# Reading a nanobody interface with NapD, mutation by mutation

The target was the chaperone NapD from Burkholderiales: MSSSGALLQCTQKTIESNALNISSAIVYAKSDREPDLREQLLQVQGVEVHASTEDGKIIVTIEAENDRDAIDTYEAIGRLDGVLNVAMIFQQTESHPDQELVKCK

The starting binder was a nanobody (VHH) of 119 residues: EVQLVESGGGLVQPGRSLTLSCAASGFEFGLFAMGWYRQAPGKQRELVAAIRSRKPTYADSVKGRFTISRDNAKNSIYLQMNSLRPEDTALYYCARFIKKGRGYEVDVWGQGTQVTVSS

Structure prediction before any mutation:
């Protein structure tokens, strides 16, 4: 059965991102693996790819619900095949944790 | 290779409870949203519950009765189904979501586990 993407049709509205941790990182990838890794990172919840270079640097932001989830995400990205290292550029933690992302269409 | 294996379905009486499990393998489990869908005979498959890192979303028909949870150490999600009704009878599928553009879609389904609620 092919998916309809019912959860994922977020076209009505998103009231607010509920991420408590917004981080930027450089994912250092083996250069021959960079295109595949970029595509994998585009599929990951809470991760946006902003730039990549031919020498294997992939610039991402990671939105996480808390600091621990952000760390877990960094560690999981580091375990992807072809990732040499993940270096945090900066991190910003939101102080309003009670807001939740409401369902999408 | 990515696999999702459901278990825990069965025949139960109305008003009773049942817990479904889904064991995942072949991917970095914590990087993906997961969910449960169900399909009753002759009907379209419908979302029951989804969970990102910690925050669940539920279909209106199951709110207050069903609870989704995840355990990243066990690469598993669960669906606790309380106060079961005959209309909950369906084949229940585990699903992995991937982000695609501005939305999400299911890219991997489990085989399904049957839940039958009947006297």
């Amino acid at each position: 059965m092919s998916s309809s993407g019912a959860l994922l049709q977020c076209t009505q509205k998103t009231i607010e991102s509920n991420a408590l941790n917004i981080s930027s990182a450089i994912v250092y990838a083996k250069s021959d693996r960079e295109p595949d890794l970029r595509e994998q990172l585009l599929q990951v919840q809470g991760v946006e790819v902003h730039a990549s270079t031919e020498d294997g640097k992939i610039i991402v932001t990671i939105e996480a619900e808390n600091d621990r989830d952000a760390i877990d995400t960094y560690e999981a990205i580091g375990r992807l095949d072809g990732v040499l290292n993940v270096a945090m550029i900066f991190q910003q933690t939101e102080s309003h944790p009670d807001q939740e992302l409401v369902k999408c269409k | 290779e990515v696999q999702l294996v459901e278990s825990g379905g069965g025949l139960v009486q109305p008003g009773r409870s049942l817990t479904l499990s889904c064991a995942a393998s072949g991917f970095e489990f914590g990087l993906f949203a997961m969910g449960w869908y169900r399909q009753a005979p002759g009907k379209q498959r419908e979302l029951v519950a989804a969970i990102r890192s910690r925050k669940p979303t539920y279909a209106d028909s199951v709110k207050g009765r069903f609870t989704i949870s995840r355990d990243n150490a066990k690469n598993s999600i669960y669906l606790q189904m309380n106060s079961l009704r005959p209309e909950d009878t369906a084949l229940y599928y585990c699903a992995r979501f991937i982000k695609k553009g501005r939305g999400y879609e299911v890219d991997v389904w489990g085989q399904g586990t049957q839940v039958t609620v009947s006297s």

Residues are numbered sequentially along each chain, not by an antibody scheme. All structures and binding outcomes here were computational estimates, and none was measured.

The site on NapD included a stretch from Leu42 to Glu48, running from a helix through a loop into a strand. Nearby lay Glu63, Ala64 and Glu65, and a mostly helical surface that mixed charged Asp69, Asp72 and Arg79 with Thr73, Ala76, Ile77 and Leu80. Loop residues near the target's N-terminus, including Leu7, also bordered the site.

Each step mutated the running best, which at first was the starting nanobody. The mutations fell in its three binding loops, CDR1, CDR2 and CDR3.

## Step 1: L31E + R52L

The binder's Leu31, in CDR1, nestled against target Val44, Thr73, Ala76, Ile77 and Leu80, and its backbone hydrogen-bonded to that of Gln45. Arg52, in CDR2, only grazed Gln45. The L31E + R52L variant's predicted binding fell far short of the running best.

No reliable pose emerged, so there were no new contacts to read. Burying a carboxylate among largely nonpolar residues is costly and was a likely cause, although R52L may have contributed.

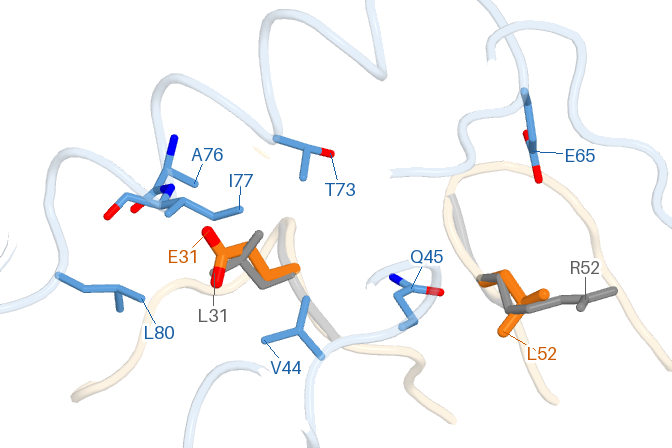
L31E + R52L laid onto the earlier design's pose, with old side chains in gray, new ones in orange and target residues, including Val44, Gln45, Ala76 and Leu80, in blue. Only one of the repeated predictions is pictured each time, with dashes for its possible hydrogen bonds; some don't hold up in repeat predictions, and the text doesn't count them.

## Step 2: R52W

Here the binder's Arg52, with its marginal contact to target Gln45, was changed alone. For the R52W variant, predicted affinity fell relative to the running best.

Trp52 rested against Gln45, the nanobody shifted, and its Ser53 gained a hydrogen bond to target Asp69. These gains did not explain the decline. One possibility is that a positive charge was useful near the target's acidic residues.

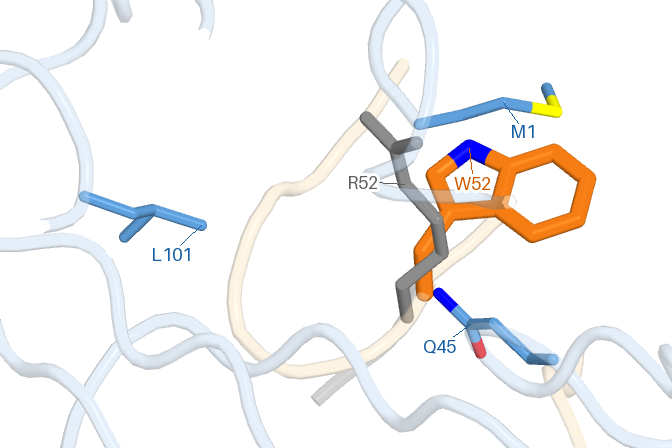
R52W, with target Met1, Gln45 and Leu101.

## Step 3: E28Y

Glu28, in CDR1, lay against target Ala76, Arg79 and Leu80 and formed a salt bridge with Arg79. E28Y was predicted to reduce affinity sharply compared with the running best.

The variant could not be placed on the target with confidence. Tyrosine is bulkier than glutamate and uncharged, so loss of the salt bridge, crowding or both may have been responsible. The starting design remained the running best.

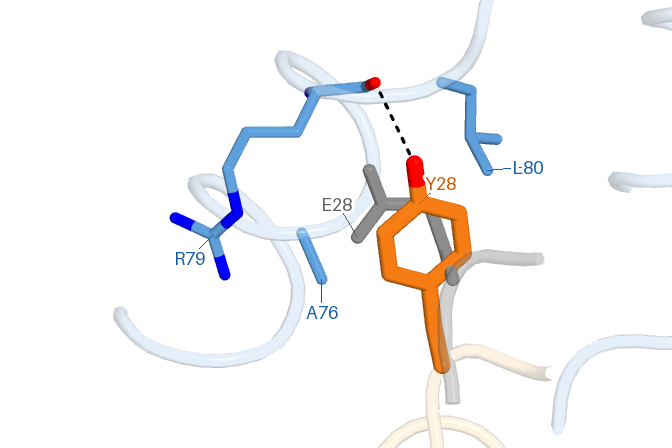
E28Y, with target Ala76, Arg79 and Leu80.

## Step 4: S53F + F97Y + I98V

Ser53, in CDR2, skimmed target Gln45, Glu65 and Asp69. In CDR3, Phe97 leaned on target Leu7 and Ile98 on Gln43. With all three mutated, modelled affinity was raised, and this variant became the running best.

Phe53 lay across target Gln45, Ala64 and Asp69 and made a backbone hydrogen bond to Gln45. Tyr97 met target Thr11, while Val98 stayed on Gln43. In the shifted pose, the binder's Gly30 and Ala33 gained backbone hydrogen bonds to Gln45, and its Arg52 formed a salt bridge with Glu65. The new ring plausibly filled space that serine had left open, but no mutation was tested separately.

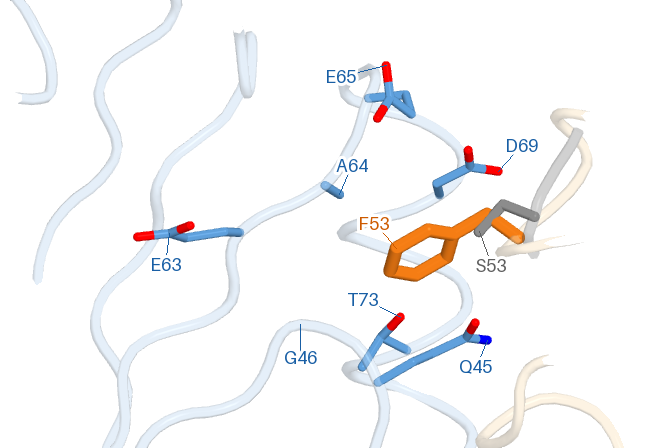
S53F, with target residues including Gln45, Gly46, Ala64, Glu65 and Asp69.

## Step 5: R54S + V98I

Arg54, in CDR2, formed salt bridges with target Asp69 and Asp72 but also pressed against the like-charged Arg68. Val98, in CDR3, touched target Gln43. The R54S + V98I variant's computed binding outperformed the running best, and both mutations were carried forward.

Ser54 only brushed Asp69, the restored Ile98 sat on Gln43, and the binder's Phe53 gained contact with target Glu65. Relief of charge repulsion may have offset the lost salt bridges, and isoleucine may have fitted better than valine. Their shares could not be separated.

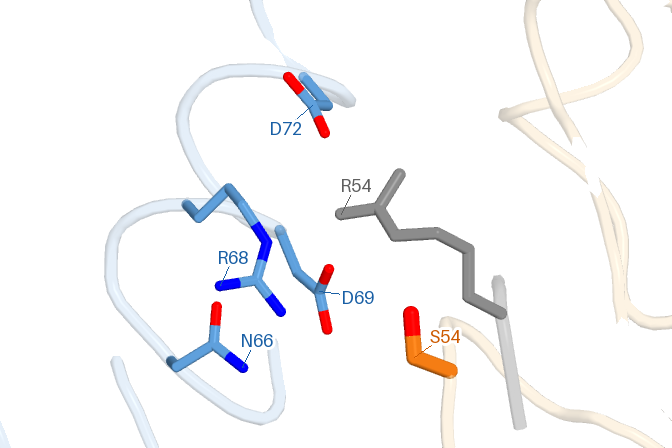
R54S, with target Asn66, Arg68, Asp69 and Asp72.

## Step 6: G30V

Gly30, in CDR1, offered only a backbone hydrogen bond to target Gln45. For the G30V variant, predicted affinity rose, making it the running best.

Val30 kept that bond and added packing against Asp72 and Ala76 on the target helix. As the pose adjusted, the binder's Glu28 traded contact with Leu80 for Ala76, and its Leu31 lost Ile77. The gain belonged to this one mutation, probably because valine covered helix surface that glycine could not reach. It may also have stiffened the loop.

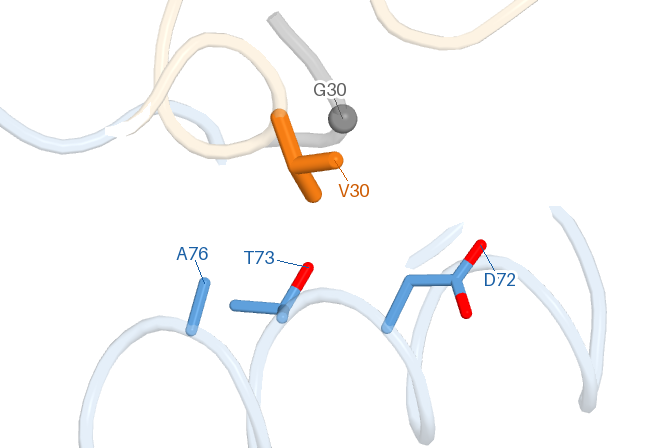
G30V, with target Asp72, Thr73 and Ala76.

## Step 7: V30Q + F32S

The binder's Val30 now sat against target Asp72 and Ala76, while its CDR1 neighbour Phe32 made only glancing contact with Gln43 and Gln45. V30Q + F32S was predicted to reduce affinity greatly compared with the running best.

In an altered pose, Gln30 retained the backbone bond to Gln45 but lost the helix packing, and Ser32 scarcely reached Gln45. The lost packing offered one explanation. Phe32 may also have supported the shape of CDR1, a role that target contacts would not reveal.

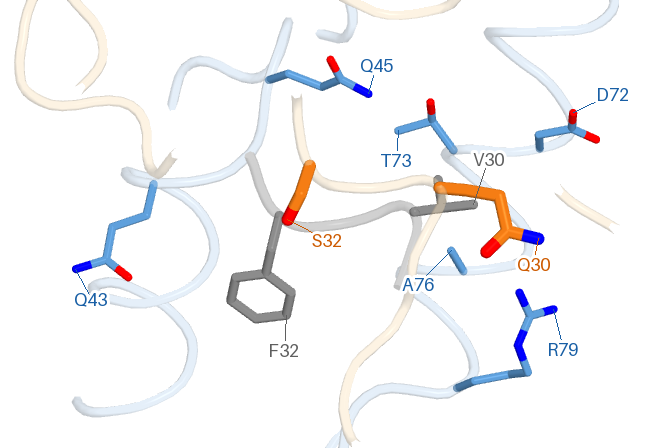
V30Q + F32S, with target residues including Gln43, Gln45, Asp72 and Ala76.

## Step 8: A50W + R102L

Neither Ala50 in CDR2 nor Arg102 in CDR3 had a lasting contact with the target. With A50W + R102L, expected affinity was neither clearly raised nor lowered, and the running best was kept.

The pose moved, but neither Trp50 nor Leu102 engaged NapD consistently. Both positions probably lay outside the working interface, where even large changes in size or charge can matter little.

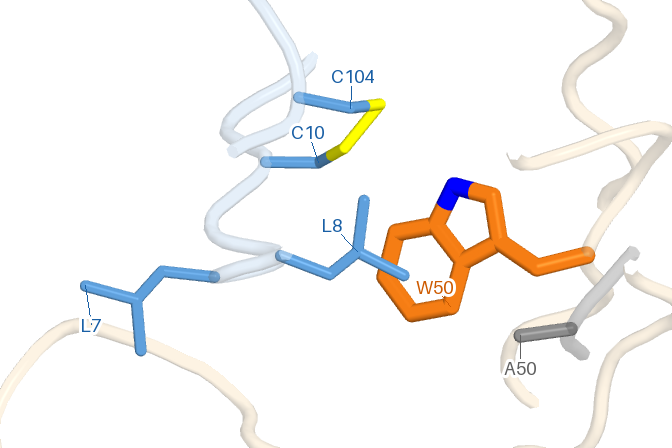
A50W, with target Leu7, Leu8, Cys10 and Cys104.

## Step 9: E28D + F32Y + Y104D

The binder's Glu28 touched target Ala76 and paired with Arg79, Phe32 grazed Gln43 and Gln45, and Tyr104 in CDR3 rested on Gln45. The triple variant's predicted binding underperformed the running best.

Asp28 preserved the salt bridge, though it no longer packed against Arg79, and Tyr32 made a backbone hydrogen bond to Gln45. Asp104 had no stable contact, and the shifted binder lost the bond from its Ala33 to Gln45. A looser hold around Gln45 was a plausible cause, as was the shorter reach of aspartate at position 28.

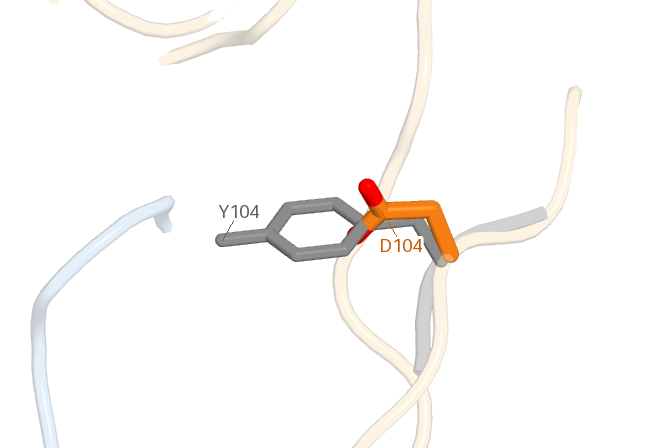
Y104D, with the old binder laid onto the new pose and no target residue near enough to draw.

## Step 10: L31G

The binder's Leu31 occupied the patch formed by target Val44, Thr73, Ala76 and Leu80, with its backbone bonded to Gln45. For the L31G variant, computed affinity fell steeply relative to the running best.

Gly31 kept the backbone bond but none of the packing. The pose changed, and the binder also lost Ala33's bond to Gln45 and Lys99's contact with Val44. This single mutation suggested that leucine served as a hydrophobic anchor, which would also fit step 1.

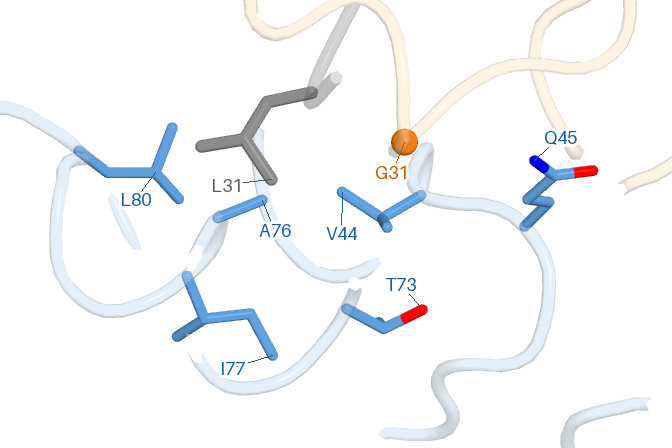
L31G, with target Val44, Gln45, Thr73, Ala76, Ile77 and Leu80.

## Step 11: V30P + F32Q + I51T

In the binder, Val30 contacted the target helix and bonded to Gln45, Phe32 lightly touched Gln43 and Gln45, and Ile51 in CDR2 had no persistent target contact. V30P + F32Q + I51T was predicted to reduce affinity severely compared with the running best.

No trustworthy pose was obtained, so contacts could not explain the result. Proline restricts the backbone and lacks an amide hydrogen, which might have disrupted CDR1. The other mutations might have weakened the nanobody's internal packing.

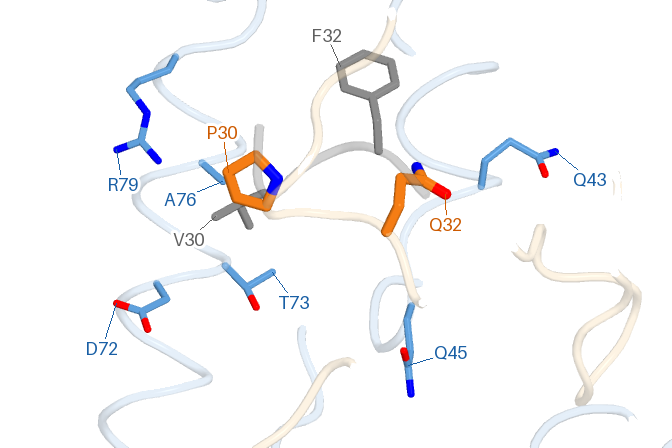
V30P + F32Q, with target residues including Gln43, Gln45, Asp72 and Ala76.

## Step 12: E28S + V30I + F32W

Within CDR1, Glu28 paired with target Arg79, Val30 lay on Asp72 and Ala76, and Phe32 skimmed Gln43 and Gln45. With all three replaced, modelled affinity was lowered relative to the running best.

In the shifted complex, Ser28 had no salt bridge and only brushed Ala76 and Leu80. Ile30 kept Asp72 and the backbone bond to Gln45 but lost Ala76. Trp32 gained packing against target Gln40, Gln43 and Val44, which apparently did not make up for those losses.

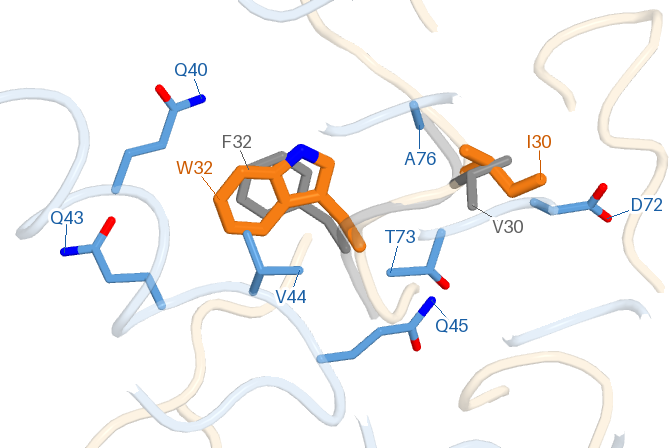
V30I + F32W, with target residues including Gln40, Gln43, Val44, Asp72 and Ala76.

## Step 13: S54R + K100R + D107N

The binder's Ser54 just reached target Asp69, while Lys100 and Asp107 in CDR3 made no regular contact. The variant's predicted binding roughly paralleled the running best, so the mutations were not kept.

The pose shifted and Arg54 regained salt bridges with Asp69 and Asp72, while Arg100 and Asn107 stayed uninvolved. Exposed salt bridges often yield little, because the charges must shed water to pair. The result also cautioned against crediting step 5 to R54S alone.

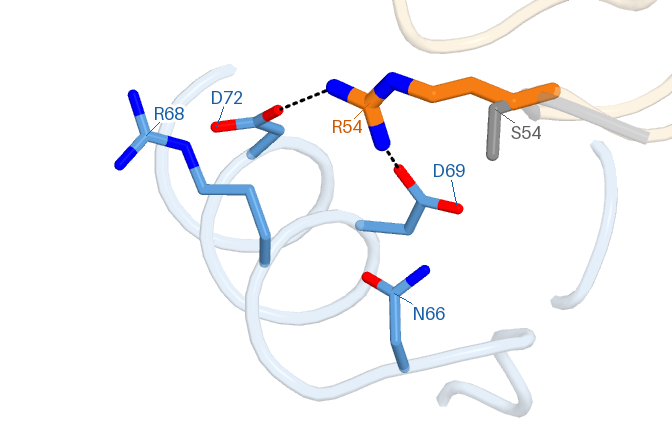
S54R, with target Asn66, Arg68, Asp69 and Asp72.

## Step 14: A50Y + R102L

The binder's Ala50 and Arg102, both without sustained target contact, were mutated again. For the A50Y + R102L variant, expected affinity stayed about level, and the running best was unchanged.

Neither new side chain settled on NapD, although a shift brought the binder's Glu28 against target Leu80. As in step 8, these positions appeared tolerant.

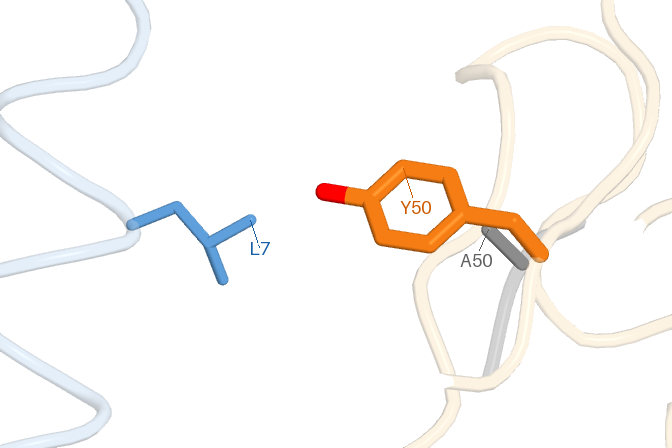
A50Y, with target Leu7.

## Step 15: L31G + F32Y + Y97V

The binder's Leu31 filled the patch between target Val44 and the helix. Its Phe32 grazed Gln43 and Gln45, and its Tyr97 now only skimmed Gly5, Ala6 and Leu7. L31G + F32Y + Y97V was predicted to leave affinity far below the running best.

Gly31 again kept only its backbone bond. Tyr32 lay against Gln43 and made a backbone bond to Gln45, while Val97 lost touch with the target. In the new pose, binder Glu28 reached Leu80, but Lys99 left Val44 and Tyr104 left Gln45. Given step 10, removing leucine was probably enough to explain the drop.

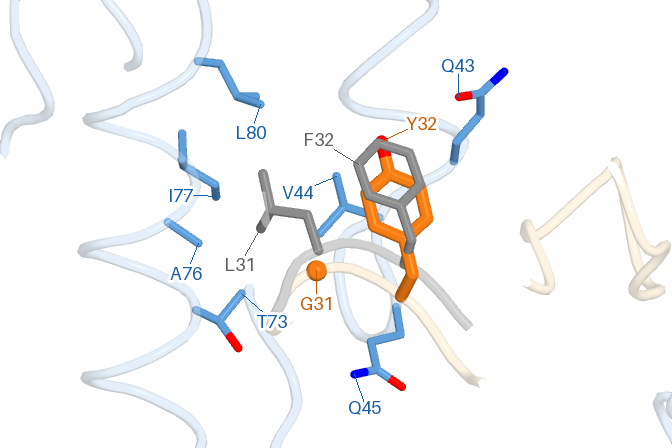
L31G + F32Y, with target residues including Gln43, Val44, Gln45, Ala76 and Leu80.

## Step 16: A33Y + Y97F + R102L

Ala33, in CDR1, made a backbone hydrogen bond to target Gln45. In CDR3, Tyr97 brushed the target's N-terminal loop and Arg102 had no lasting contact. With A33Y + Y97F + R102L, computed affinity was lowered relative to the running best.

Tyr33 kept the bond and pressed on Gln45, while Phe97 and Leu102 made no stable contact. The binder moved, and its Lys99 lost a hydrogen bond to the Leu42 backbone and its packing against Val44. Added bulk at position 33 may have displaced CDR3, though that mutation was not isolated.

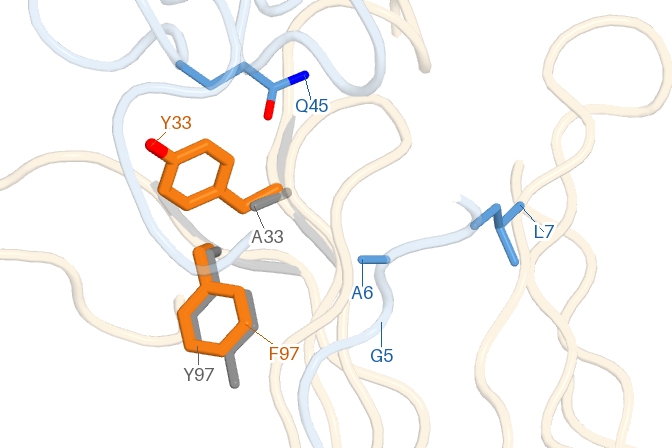
A33Y + Y97F, with target Gly5, Ala6, Leu7 and Gln45.

## The resulting design

The overall best was the variant from step 6, which differed from the start by G30V + S53F + R54S + F97Y. It was predicted to bind far better than the starting nanobody, and its interface was modelled with confidence.

Its sequence was: EVQLVESGGGLVQPGRSLTLSCAASGFEFVLFAMGWYRQAPGKQRELVAAIRFSKPTYADSVKGRFTISRDNAKNSIYLQMNSLRPEDTALYYCARYIKKGRGYEVDVWGQGTQVTVSS

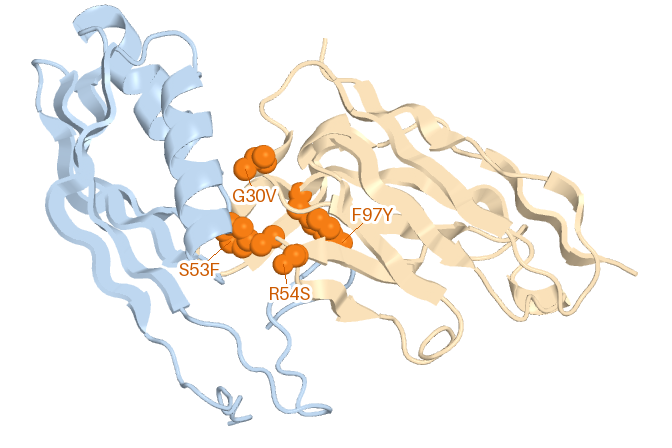
The whole final complex, with the target in pale blue, the binder in pale orange and side chains that differ from the start as orange spheres.

## What NapD wants from a binder

In CDR1, the predictions favored leucine at position 31 against target Val44, Thr73, Ala76 and Leu80, a compact valine at 30 against Asp72 and Ala76, and glutamate at 28 paired with Arg79. Each preference had support from a single mutation.

Target Gln45 was the hub of the modelled interface, hydrogen-bonded by the backbones of binder residues 30, 31, 33 and 53 and flanked by the aromatic rings of Phe53 and Tyr104. The favored design also paired its Arg52 with target Glu65 and set Ile98 on Gln43. Its Lys99 bonded to the backbones of target Leu42, Gln43 and Val47 and formed a salt bridge with Glu48. Support for Phe53, Ile98 and Tyr104 came from combined mutations, and for Lys99 from contacts alone.

The predictions argued against glycine at binder position 31, tyrosine at 28 and tryptophan at 52. Less directly, they disfavored a negative charge at 31 or 104, glutamine or proline at 30, replacing Phe32, and bulk at 33. The changes tried at 50, 100, 102 and 107 brought no predicted benefit.